The target was a DUF3024 domain-containing protein from Vibrio, represented by this sequence: MGLVSLLQKQIESRARAICEQRNRSLPAELGKATYEVTDNGVLFIKQHFLLDSTHCDYMLPVAKVQWDDERSAWLLSMPDESKEERWLPYPYLAQSHDLTAIMREVDKDPKSVFWDD

Its binding site combined hydrophobic residues on strands and adjoining loops with an acidic C-terminal tail. The starting design was a 94-residue minibinder: NPSAGFEIEARPAELIASNPRARLFEVPVILRNDGRERRLHVLAQYRLDPATGEWTFVRAIFPGLARIVPDPEERKRLKERILRRVLAEVAKLL

All structures and binding effects described here were computed, not measured.

In the starting model, binder strand residues L24, L43 and I61 gathered around target L50, while L43, I61 and loop residue P63 lay against target Y58. Binder G64 and A66 made backbone hydrogen bonds to target D116, and binder R38 formed a salt bridge with target E81. Each step mutated the best design so far, termed the working design, and was compared with it.

Once I61->V/L65->I was introduced in the first step, the predicted interaction weakened. Binder I61 had rested against target H48, L50 and Y58, whereas loop residue L65 only grazed target D116. The variant could not be placed reliably on the target. Valine, one carbon smaller than isoleucine, may have underfilled the site, although the two mutations were not separated.

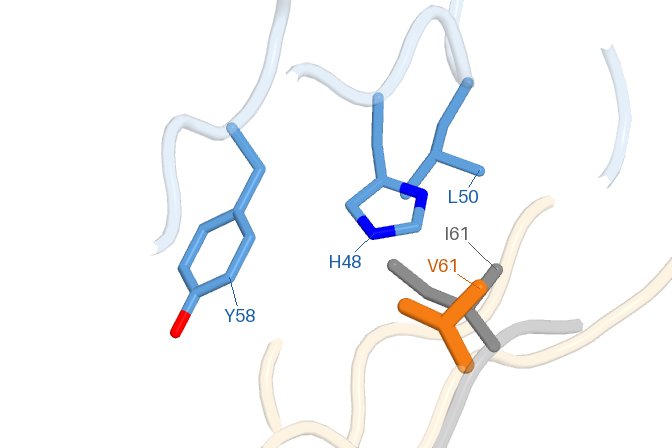
Binder I61->V with target H48, L50 and Y58, showing the old side chain in gray, the new one in orange and target residues in blue. These views use one predicted model apiece and draw its polar contacts as dashes; a bond that most other predictions lack is treated as absent in the text.

The N19->D/L65->R mutant of step two looked like a long stride backward in the predictions. Binder N19, on strand 2, had lain at the fringe of target L51 and D52, as L65 had at D116. No dependable complex emerged, so the cause remained uncertain. Aspartate may have repelled D52, or arginine may have disturbed the binder loop.

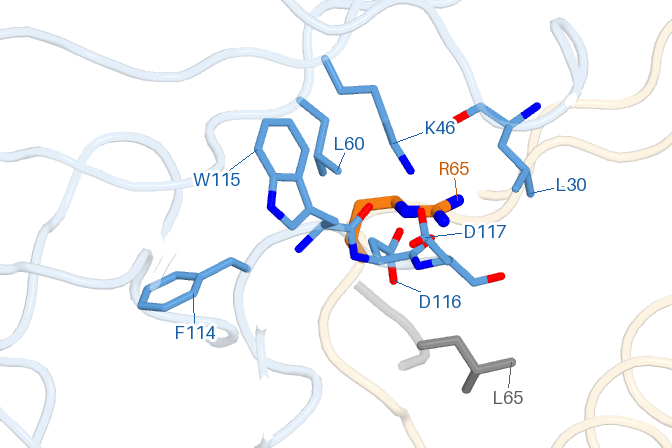
Binder L65->R, overlaid on the earlier design's pose, with target residues including L60, F114, W115 and D116.

Versus the working design, the P63->F variant of step three was predicted to be a far weaker binder. Proline had contacted target Y58, and its replacement left no credible binding arrangement. Because proline restricts the backbone, this single mutation suggested that the loop needed its rigidity, its compactness or both.

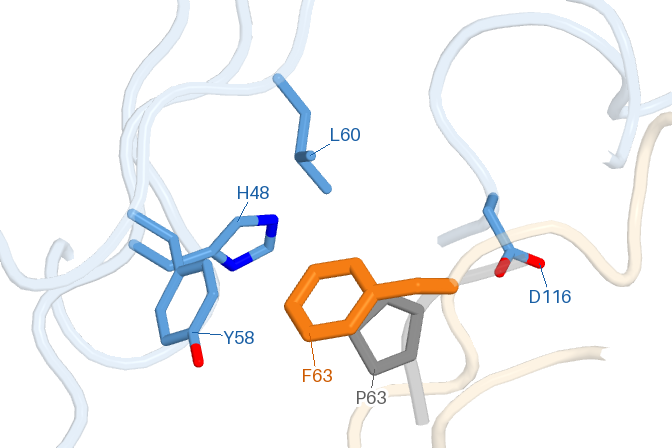
Binder P63->F with target H48, Y58, L60 and D116.

Predicted affinity following L24->I/R59->K/R75->S, in step four, decreased. Binder L24 had contacted target L50 and D57, R59 on strand 5 had hydrogen-bonded to the backbone of target F49, and helical R75 had skimmed target D117. The new contacts could not be established. Altered branching at position 24 or the shorter reach of lysine might have mattered, but no single mutation could be blamed.

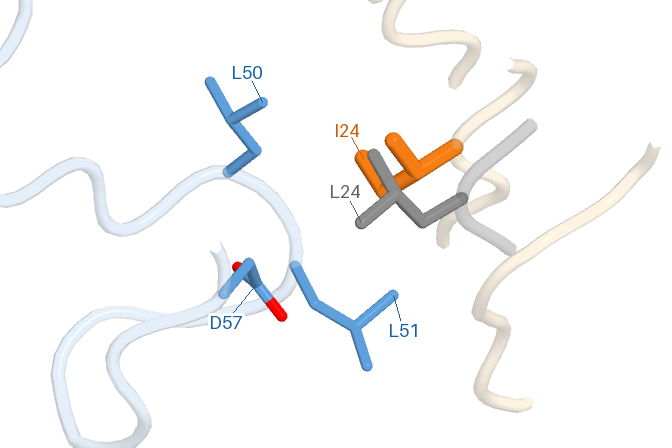
Binder L24->I with target L50, L51 and D57.

For the modelled complex, A66->S in step five was an affinity-enhancing change. This binder loop position kept its packing and backbone hydrogen bond with target D116, while serine added hydrogen bonds to D116 and to the backbone of target S112. Binder L65 and P70 also gained backbone hydrogen bonds, to D116 and S112 respectively. A small hydroxyl group apparently suited this polar stretch, and S66 entered the working design.

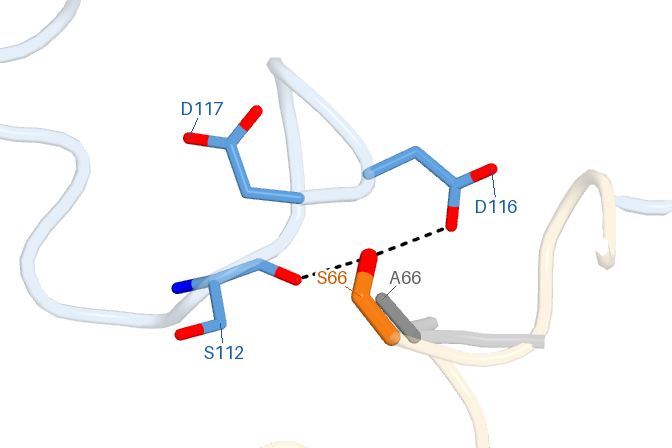
Binder A66->S with target S112, D116 and D117.

With A17->G/L43->F/R47->M introduced in step six, the computed interaction strengthened. On strand 4, binder F43 met target L50 and Y58 as leucine had, plausibly offering them a broader hydrophobic face. Strand position 17 remained marginal to target L51, and position 47 lost its faint contact there. Binder R67 gained a hydrogen bond to the backbone of target F114, although binder A22, Q45 and I61 each lost some packing. All three mutations were carried forward, their individual contributions unresolved.

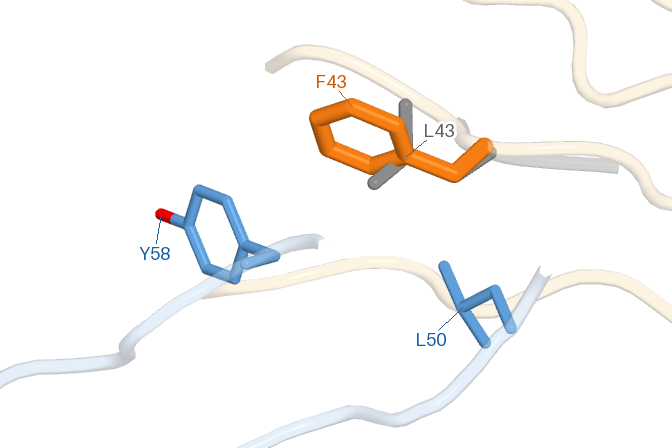
Binder L43->F with target L50 and Y58.

In step seven, the A22->N/R67->F mutant looked like a setback for predicted binding. Position 22, on binder strand 3, stayed peripheral to target L51. Loop residue R67 had hydrogen-bonded to the backbones of target P61, V113 and F114. Phenylalanine settled among target V62, M78, P79, V113 and F114 but could not donate those bonds, and binder G64 and L65 lost theirs to target D116. The new contacts seemed insufficient compensation, though N22 may also have contributed.

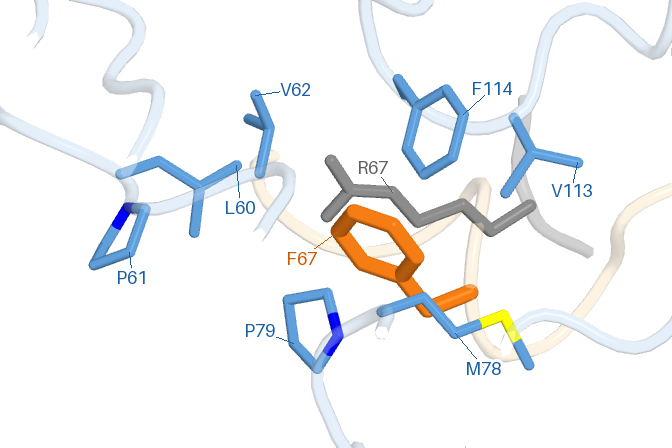
Binder R67->F with target residues including P61, V62, M78, P79, V113 and F114.

Against the working design, the P70->L variant of step eight was expected to be the weaker binder. This loop proline had brushed target K111 and S112, and leucine made similarly slight contact with target Y92, K111 and V113. The salt bridge to target E81 passed from binder R38 to R67, while binder L65 and S66 lost hydrogen bonds to target D116 and S112 respectively. In this setting, leucine apparently unsettled the loop without finding firm packing.

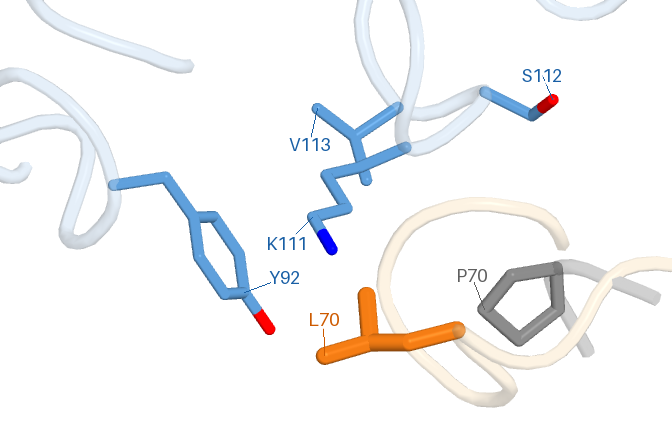
Binder P70->L with target Y92, K111, S112 and V113.

Computed affinity following F62->Y, in step nine, was essentially maintained. With either ring, this binder loop residue scarcely reached target D116, so the added hydroxyl presumably had little to engage. The working design kept F62.

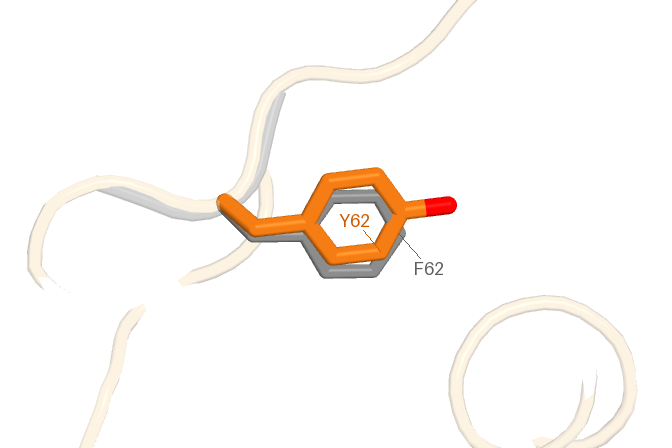
Binder F62->Y, with no target residue near enough to be drawn.

In the modelled complex, A22->G/L24->F/F43->L in step ten was an affinity-reducing change. Binder F24 added target L51 to its contacts with L50 and D57, L43 still met target L50 and Y58, and G22 remained peripheral. Elsewhere, binder Q45 gained packing against L50 as I61 lost it, and R67 lost hydrogen bonds to target P61 and F114. The result was consistent with a preference for F43, but crowding at position 24 or a strand loosened by glycine could also explain it.

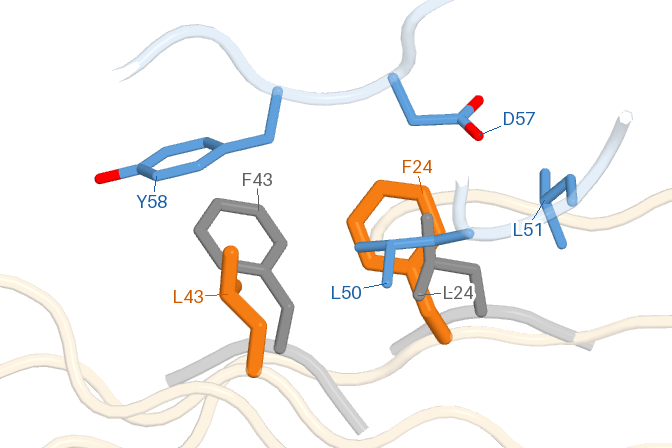
Binder L24->F/F43->L with target L50, L51, D57 and Y58.

Once S18->P/N19->D was introduced in step eleven, the predicted interaction weakened sharply. Both binder residues lay on strand 2 at the edge of target L51, with N19 also near target D52, and the variant had no well-defined placement. Proline may have disrupted the strand. Aspartate at position 19 had now featured in two large losses, which fitted repulsion from D52 without isolating it.

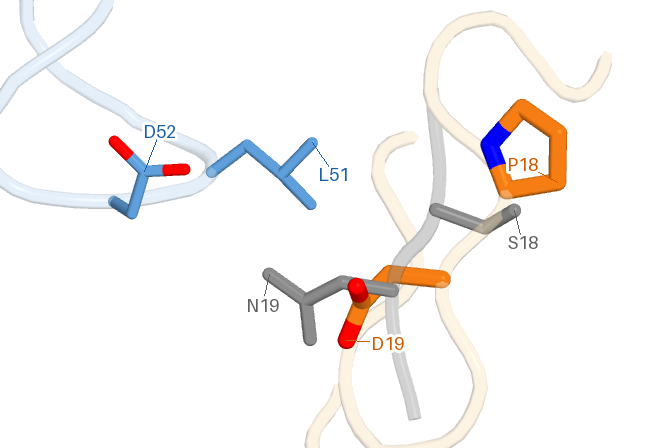
Binder S18->P/N19->D, overlaid on the earlier design's pose, with target L51 and D52.

The R23->M/L24->R mutant of step twelve looked like a severe setback in the calculations. On binder strand 3, R23 had only skirted target L51, whereas L24 had lain against target L50 and D57. Although arginine might in principle pair with D57, no reliable complex supported this. Placing a charge against L50 was a plausible cost, with the effect of M23 unknown.

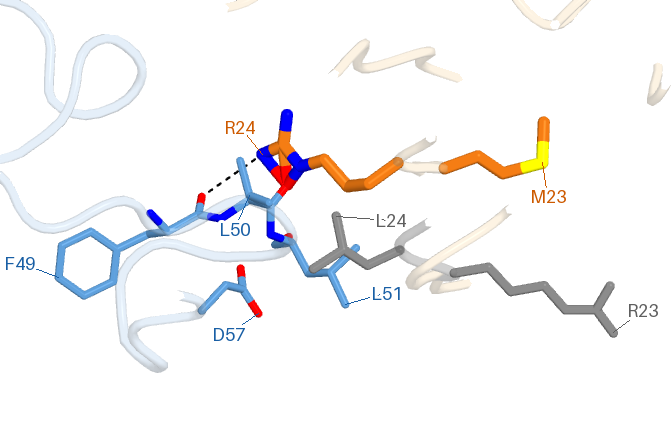
Binder R23->M/L24->R with target F49, L50, L51 and D57.

Compared with the working design, the A22->Q/R67->K variant of step thirteen was predicted to bind far more weakly. Binder A22 had hardly engaged target L51, while R67 had bonded to the target backbone and contacted P79, E81 and V113. The variant's position was uncertain. Lysine retains the charge but lacks the flat guanidinium group that can bridge several carbonyls, suggesting that charge alone was insufficient. Again, however, position 22 had been enlarged at the same time.

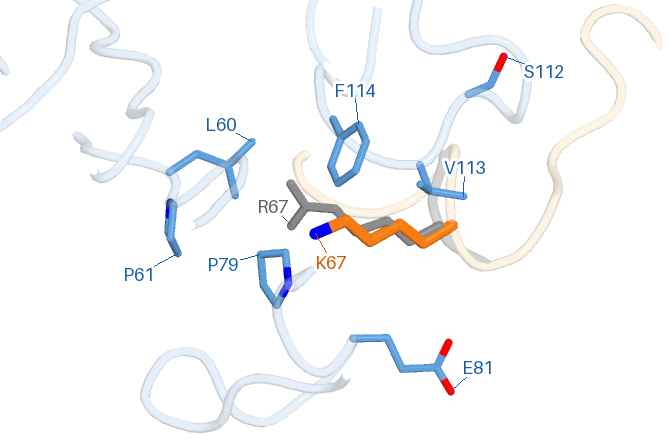
Binder R67->K with target residues including P61, P79, E81, V113 and F114.

Expected affinity following P63->M/R75->K/K79->M, in step fourteen, decreased steeply. Binder P63 had rested on target Y58, and the two helix residues had made only glancing contact with target D117. No trustworthy arrangement was obtained. As with phenylalanine, methionine at position 63 may have spoiled the loop's shape, and removing a positive charge near the acidic tail may have added to the loss.

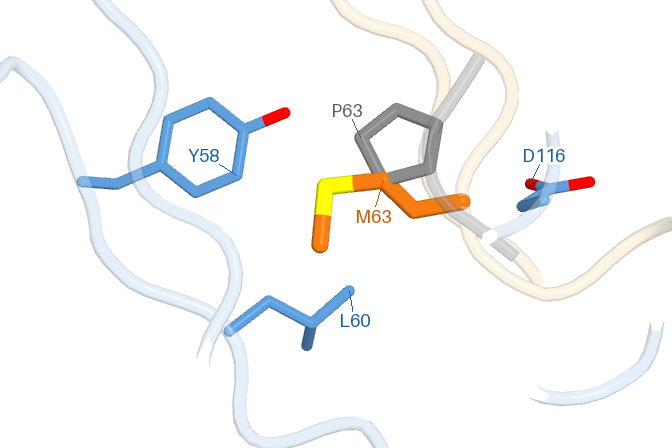
Binder P63->M with target Y58, L60 and D116.

For the predicted complex, R38->Y/P70->L in step fifteen was an affinity-enhancing change. On strand 4, binder Y38 exchanged the salt bridge with target E81 for packing against E81 and S82, and binder L70 now lay against the hydrophobic target residues M78 and V113. Binder I61 and F62 engaged target D117, and binder P63 reached target L60, while binder R59, G64 and L65 lost earlier hydrogen bonds. Since P70->L alone had been unfavorable in the same background, Y38 made the difference, either directly or by permitting an arrangement in which leucine could pack. Both mutations were retained.

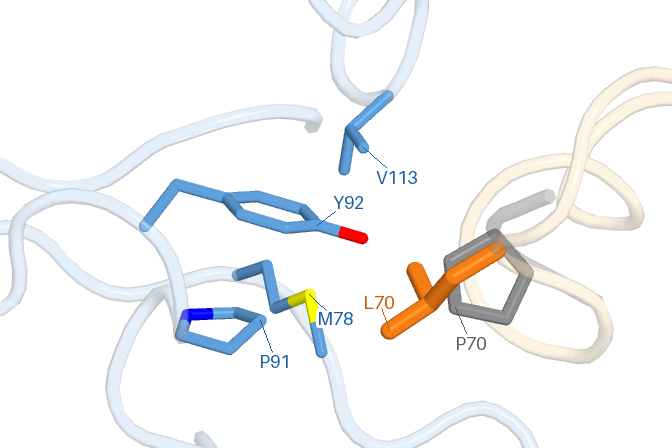
Binder P70->L, with the old binder overlaid on the new pose, beside target M78, P91, Y92 and V113.

When I61->G/S66->W/K79->N was introduced in step sixteen, the modelled interaction weakened greatly. Binder I61 had contacted target H48, L50 and D117, S66 had hydrogen-bonded to the backbones of target V113 and D116, and K79 had by then formed a salt bridge with D116. The variant could not be positioned with confidence. Each mutation offered a possible cause, since glycine removed a packing side chain, tryptophan put bulk in a small polar site, and asparagine removed a charge.

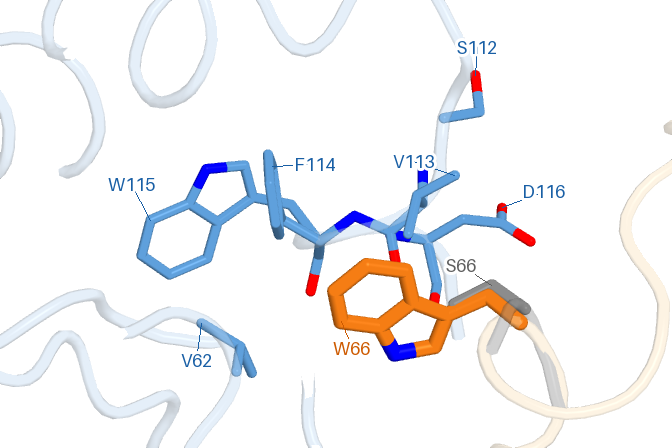
Binder S66->W, overlaid on the earlier design's pose, with target residues including S112, V113, F114 and D116.

The best design came from step fifteen and carried A17->G/R38->Y/L43->F/R47->M/A66->S/P70->L. It had a confidently modelled interface and was predicted to bind far better than the starting design. Its sequence was: NPSAGFEIEARPAELIGSNPRARLFEVPVILRNDGREYRLHVFAQYMLDPATGEWTFVRAIFPGLSRIVLDPEERKRLKERILRRVLAEVAKLL

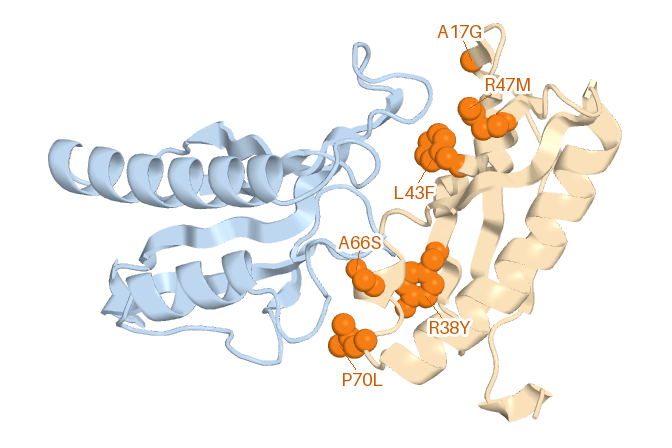
The whole final complex, with the target in pale blue, the binder in pale orange and side chains differing from the start as orange spheres.

Overall, the predictions favored hydrophobic coverage of target L50 and Y58, supplied by binder L24, F43 and I61 together with a compact proline at position 63. Toward the target's C-terminus, they favored a small hydrogen-bonding side chain at binder position 66 and an arginine at 67, which in the final model bonded to the backbones of target V113 and F114 and paired with E81. Binder R75 and K79 complemented the charge of target D116, and leucine at binder position 70 was favored only alongside tyrosine at 38.

The clearest change to avoid was replacing binder P63 with a larger residue. On the less certain evidence of combined mutations, the predictions also disfavored shrinking binder I61, placing a charge at position 24 or bulk at 66, substituting R67, and setting an aspartate at position 19 beside target D52.